A phenylalanine lies on an accessible β-strand of the target, a HAD hydrolase family protein from the Bacteroidota/Chlorobiota group, next to a helix bearing leucines and basic residues. A 69-residue minibinder was modelled against this site. All structures and effects on binding were computed, and none was tested experimentally.

Target sequence: MKKTLTSRLKKIKLLVSDVDGVLTDGGAYYSDNGLHLKKFNIRDGMGMVLLRKAGYKLAIVTTEKTKLVELRAQRIGVDDLAQGIVSKVEAVEELMKKYSLTWEEVAFIGDDINDLPVLKKVGFAACPADGTVINRKAAHYVTEADGGHGCVREVCDLLLSLHYKGAAITELWLRK

Starting binder: SDRRVRLDEDGVTVDLAMRRVGGGAEINATTSDDKRRVDNALFVDGVPDEAQMREIARMLYDEYVRRNR

The binder's fourth strand paired with the target's strand, forming backbone hydrogen bonds to that phenylalanine, Phe40, and to His36, Lys38 and Ile42. Each trial mutated the running best, initially the starting binder.

## Trial 1: P48R + I56V

Binder Pro48, in a loop, rested on target Leu35, and Ile56, in the binder's helix, on target Leu37. Predicted binding after P48R + I56V was far worse than that of the running best. Val56 still reached Leu37, but Arg48 found no stable partner, and binder Gln52 lost Leu35. Removing the rigid proline may have disturbed the loop, although neither mutation was isolated.

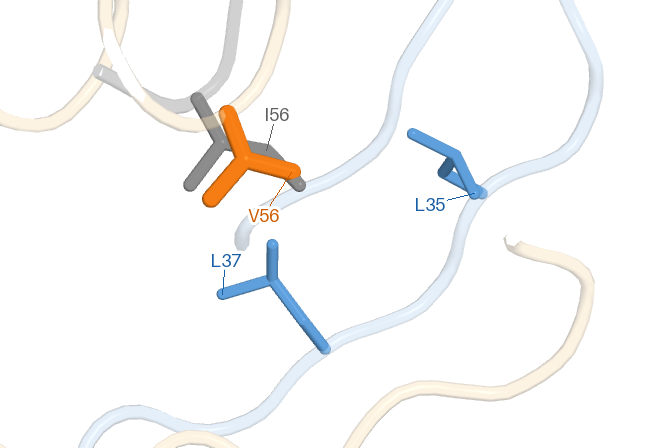
I56V with target Leu35 and Leu37, showing the old side chain in gray, the new one in orange and target residues in blue. Throughout, dashed lines are the polar contacts of just the one model drawn; only those that persist from model to model count as bonds in the text.

## Trial 2: P48V + E63A

Pro48 was replaced again, together with the binder's helical Glu63, which formed a salt bridge with target Lys39 but lay near the like-charged target Asp25. For P48V + E63A, binding probably deteriorated. Val48 only grazed target Leu35, and Ala63 made no lasting contact. Valine may have substituted poorly for the proline ring, but this pair alone could not establish that.

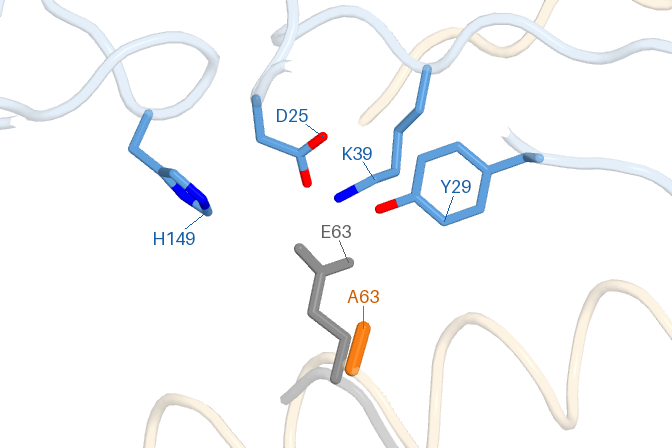
E63A with target Asp25, Tyr29, Lys39 and His149.

## Trial 3: E26Q + F43R

Glu26, on the binder's third strand, formed a salt bridge with target Arg75. Binder Phe43, on the pairing strand, lay against target Phe40, Leu68, Leu71, Arg72 and Arg75. In the models, E26Q + F43R appeared to compromise binding. Gln26 scarcely reached Arg75, while Arg43 kept the hydrophobic contacts but brought positive charge near it. Both mutations plausibly suited this basic helix less well.

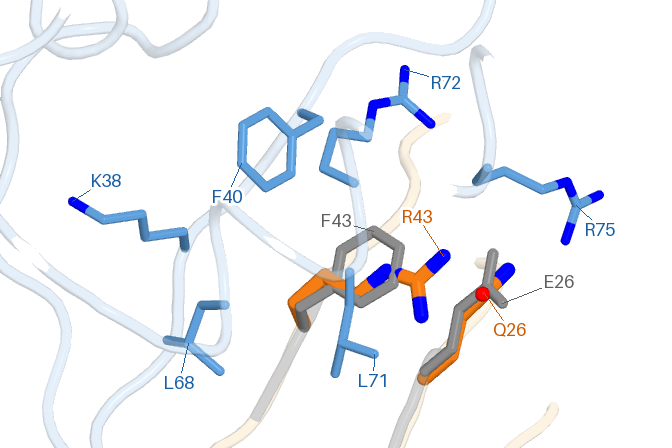
E26Q + F43R with target Phe40, Leu68, Leu71, Arg72 and Arg75.

## Trial 4: E26K + E63M

These mutations replaced the binder glutamates paired with target Arg75 and Lys39, respectively. Predicted affinity declined from the running best. Met63 lay against target Tyr29 and Lys39, while Lys26 placed its positive charge beside Arg75. Exchanging attraction for repulsion at position 26 was a likely cause, though not separately tested.

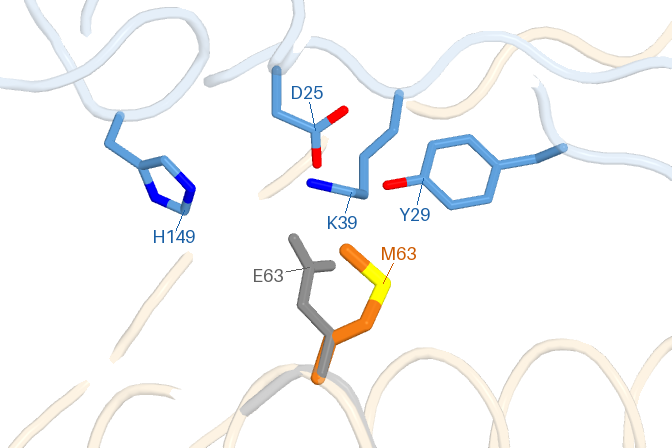
E63M with target Asp25, Tyr29, Lys39 and His149.

## Trial 5: L42Y + I56E

Binder Leu42, on the pairing strand, contacted target Leu37 and Lys39, and binder Ile56 shared Leu37 with it. The computed effect of L42Y + I56E was strongly detrimental. The complex could not be modelled with confidence, so no new contacts could be assigned. A bulky tyrosine and a carboxylate may together have disrupted the hydrophobic cluster around Leu37.

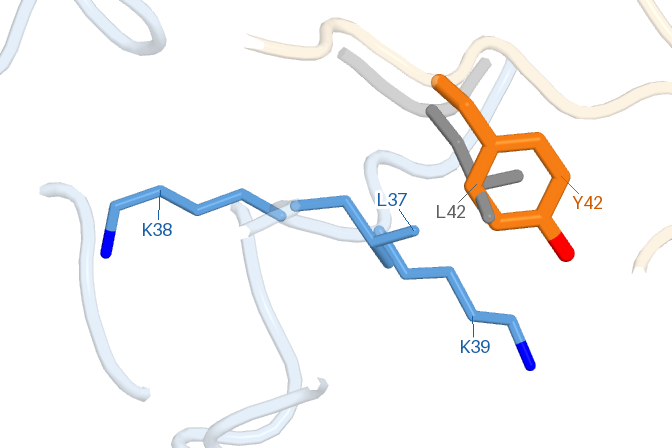
L42Y with target Leu37, Lys38 and Lys39.

## Trial 6: F43I + Q52D

Binder Phe43 spanned target Phe40 and the adjoining helix, while Gln52, in the binder's helix, touched target Leu35. Predicted binding after F43I + Q52D was better than that of the running best, and both mutations were carried forward. Ile43 retained target Phe40, Leu68 and Leu71 but no longer touched the arginines. Asp52 kept Leu35 and added a hydrogen bond to target Asn33. The gain could have come from that bond, from the preference of β-branched isoleucine for strands, or from both.

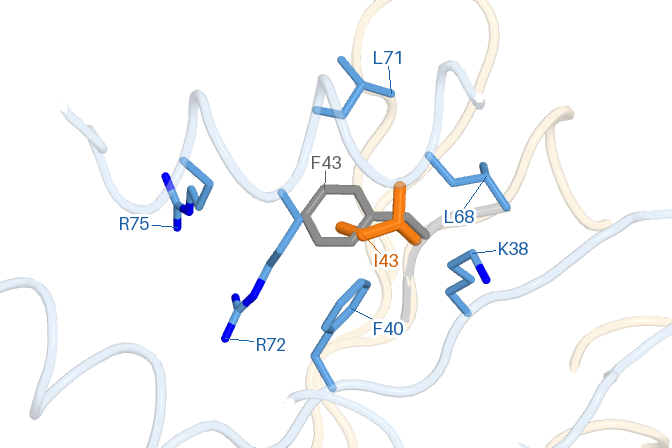
F43I with target Phe40, Leu68, Leu71, Arg72 and Arg75.

## Trial 7: N40R + I43V

Binder Asn40, on the pairing strand, touched target Lys39 and hydrogen-bonded to the backbone of target Phe40, while binder Ile43 covered Phe40, Leu68 and Leu71. For N40R + I43V, binding probably deteriorated sharply. Arg40 hydrogen-bonded to target His149 but sat near the positive Lys39, with which binder Leu60 lost contact. Val43 kept the same partners with a smaller side chain. Repulsion, looser packing or both may have been responsible.

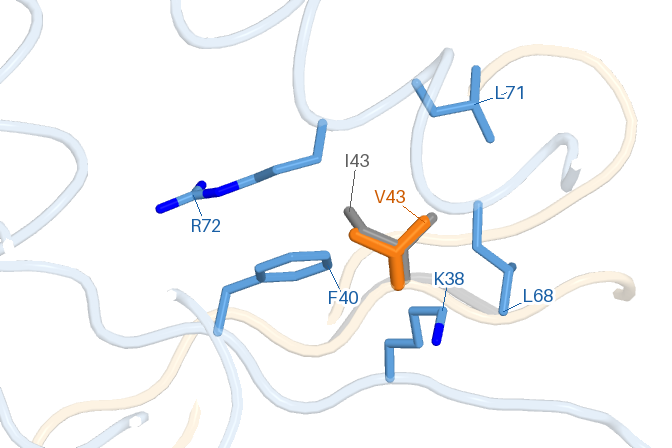
I43V with target Phe40, Leu68, Leu71 and Arg72.

## Trial 8: L60H

Leu60, in the binder's helix, leaned on target Lys39. L60H appeared to compromise binding in the models. His60 still touched Lys39, so the contacts did not explain the decline. A polar ring may have suited the lysine's aliphatic stem less well than leucine did.

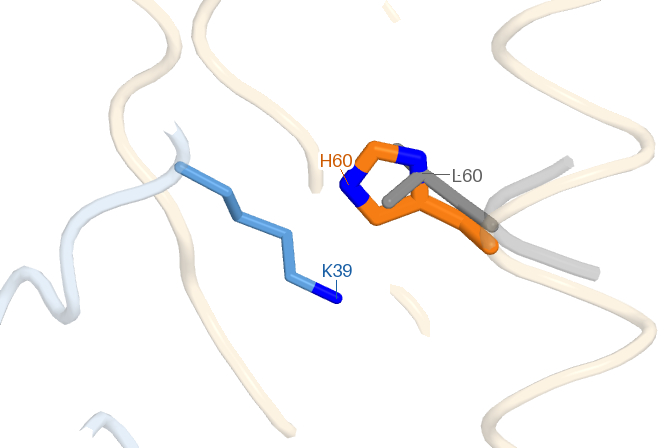
L60H with target Lys39.

## Trial 9: V44L

Val44, on the binder's pairing strand, contacted target Leu35 and Leu37. With V44L, predicted affinity showed no real departure from the running best, and valine was retained. Leu44 touched Leu37 alone, and binder Pro48 also lost Leu35, while binder Ile43 gained target Arg72. The position apparently tolerated a slightly larger aliphatic residue.

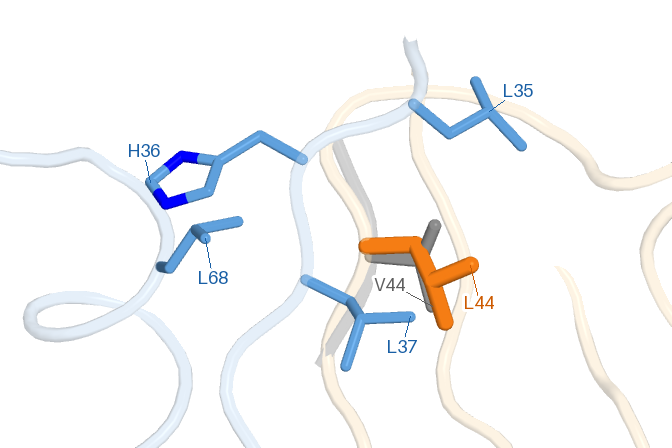
V44L with target Leu35, His36, Leu37 and Leu68.

## Trial 10: A41T + D45S

Both binder residues took part in the backbone pairing, Ala41 with target Phe40 and Asp45 with target His36, against which it also packed. The modelled effect of A41T + D45S was detrimental. All these interactions survived, and binder Ile43 gained target Arg72, leaving the result unexplained by the contacts. Intact strand pairing did not guarantee equal predicted binding.

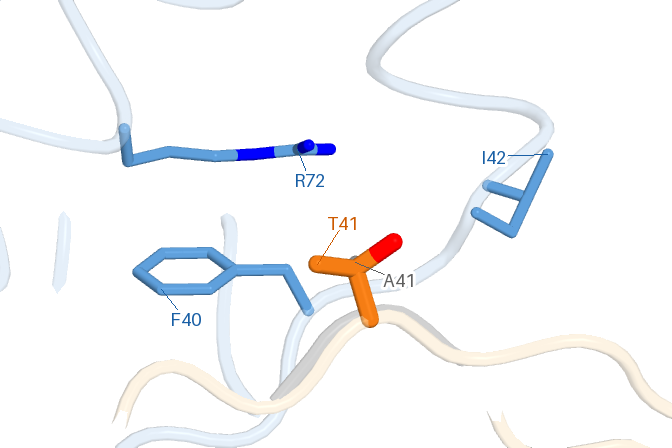
A41T with target Phe40, Ile42 and Arg72.

## Trial 11: N40V

Binder Asn40, which touched target Lys39 and bonded to the backbone of target Phe40, was now mutated alone. Predicted binding after N40V was on par with that of the running best, which remained unchanged. Val40 kept the Lys39 contact without the hydrogen bond. That bond therefore seemed dispensable, and its loss was unlikely to explain trial 7.

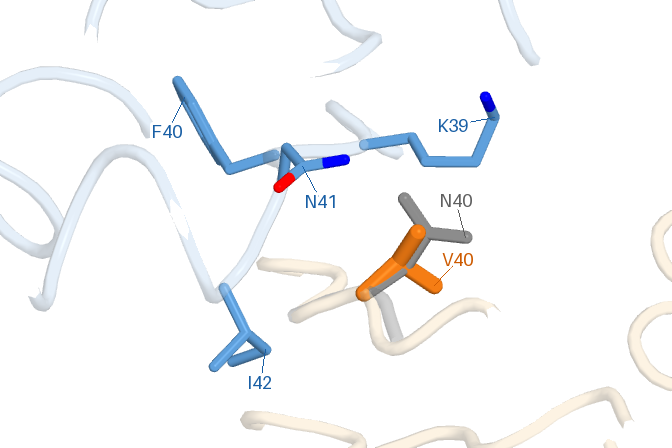
N40V with target Lys39, Phe40, Asn41 and Ile42.

## Trial 12: G24L

Gly24, on the binder's third strand, had no persistent contact with the target. For G24L, binding probably improved, and the mutation joined the running best. Leu24 lay against Lys67 and Leu71 of the target helix. Binder Glu26 also gained target Leu71 and binder Ile43 gained target Arg72, although binder Asp45 lost one hydrogen bond to the backbone of target His36. Leucine probably buried nonpolar surface that glycine, lacking a side chain, had left uncovered.

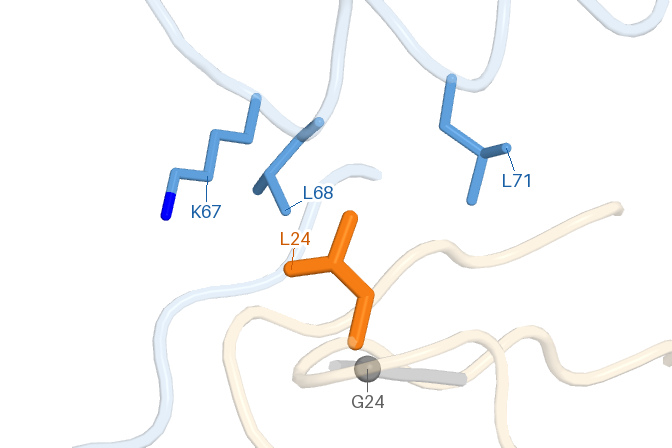
G24L with target Lys67, Leu68 and Leu71.

## Trial 13: E63Y

Binder Glu63 still sat between its salt-bridge partner, target Lys39, and the acidic target Asp25. E63Y appeared neutral in the models and was not adopted. Tyr63 hydrogen-bonded to target Asp25 and His149, while binder Pro48 lost target Leu35. One set of polar interactions had seemingly been exchanged for another of similar value.

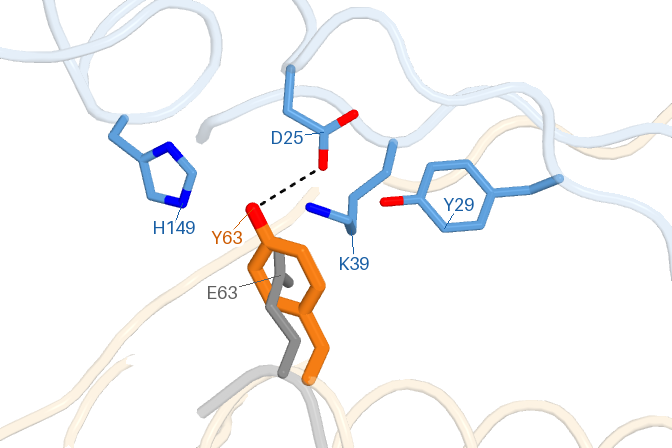
E63Y with target Asp25, Tyr29, Lys39 and His149.

## Trial 14: V44F

This mutation put an aromatic ring in place of binder Val44, which lay over target Leu35 and Leu37. Predicted affinity fell below that of the running best. Phe44 touched both leucines, but neighboring contacts shifted: binder Asp52 left Leu35 for target Ser31, binder Glu55 lost Ser31, and binder Asp49 bonded to target Asn33. The ring may have crowded a space that accommodated valine or leucine.

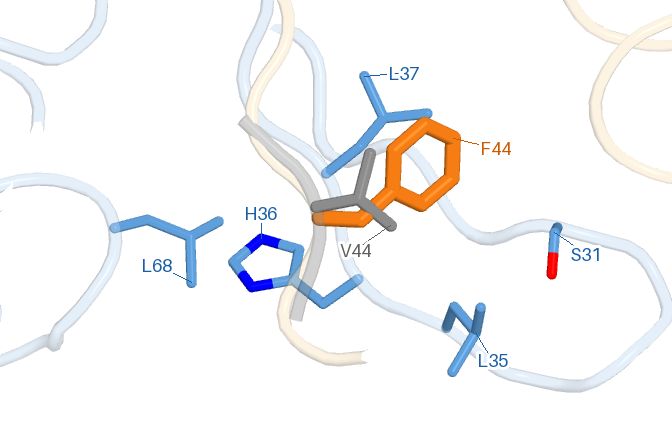
V44F with target Ser31, Leu35, His36 and Leu37.

## Trial 15: L42H

Binder Leu42, resting on target Leu37 and Lys39, was this time replaced alone. The computed effect of L42H was detrimental. His42 kept both partners, and binder Glu55 even gained a hydrogen bond to target Tyr29. A polar ring probably fitted this hydrophobic cluster poorly, consistent with the tyrosine variant in trial 5.

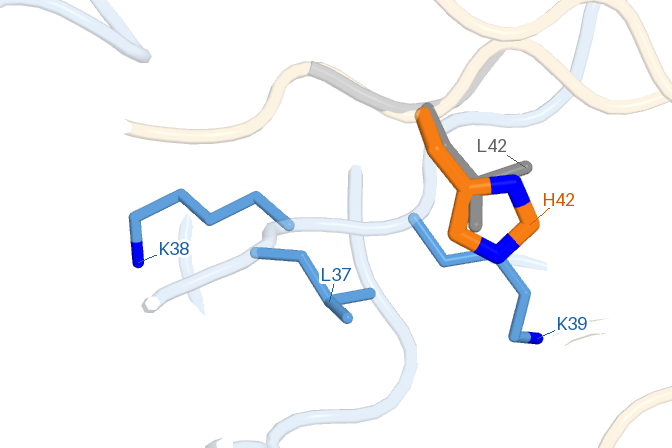
L42H with target Leu37, Lys38 and Lys39.

## Trial 16: E63A

Binder Glu63, paired with target Lys39 and close to target Asp25, was shortened to alanine with no accompanying mutation. Predicted binding after E63A was on par with that of the running best, so glutamate was retained. Ala63 had no stable contact, and binder Met59 lost target Tyr29. Repulsion from Asp25 may have offset the salt bridge all along. This pointed toward P48V and E26K as the costly mutations in trials 2 and 4, although those were made in an earlier design.

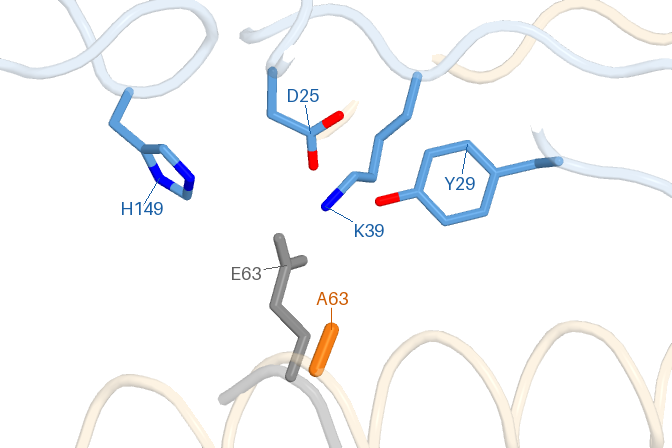
E63A with target Asp25, Tyr29, Lys39 and His149.

## The resulting design

The best design overall carried G24L + F43I + Q52D. Its interface was modelled with confidence, and its predicted binding was far better than that of the starting binder.

Final binder: SDRRVRLDEDGVTVDLAMRRVGGLAEINATTSDDKRRVDNALIVDGVPDEADMREIARMLYDEYVRRNR

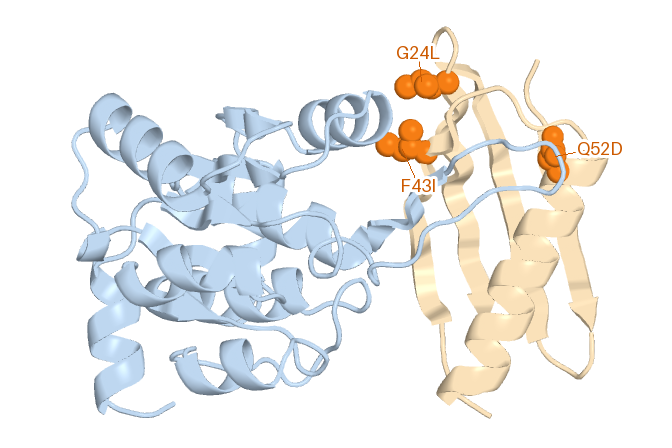
The final complex, with the target in pale blue, the binder in pale orange and side chains differing from the start as orange spheres.

The predictions favored a binder strand paired with the target from His36 to Ile42, with aliphatic side chains on both faces. On one face, binder Ile43 covered target Phe40, Leu68 and Leu71, and binder Leu24 extended the packing to target Lys67. On the other, binder Leu42, Val44 and Ile56 enclosed target Leu37, while binder Leu60 rested on target Lys39. Around this core, the preferred design had Glu26 opposite target Arg75, Pro48 beside target Leu35, and Asp52 bonded to target Ser31 and Asn33, though these three binder residues were only varied in paired mutations.

Binder position 63 tolerated glutamate, tyrosine or alanine, and position 40 asparagine or valine. The predictions argued against histidine at binder positions 42 and 60 and phenylalanine at 44. Less directly, they also disfavored replacing the loop proline, adding charge to the cluster around target Leu37, and placing positive side chains near target Arg75 or Lys39.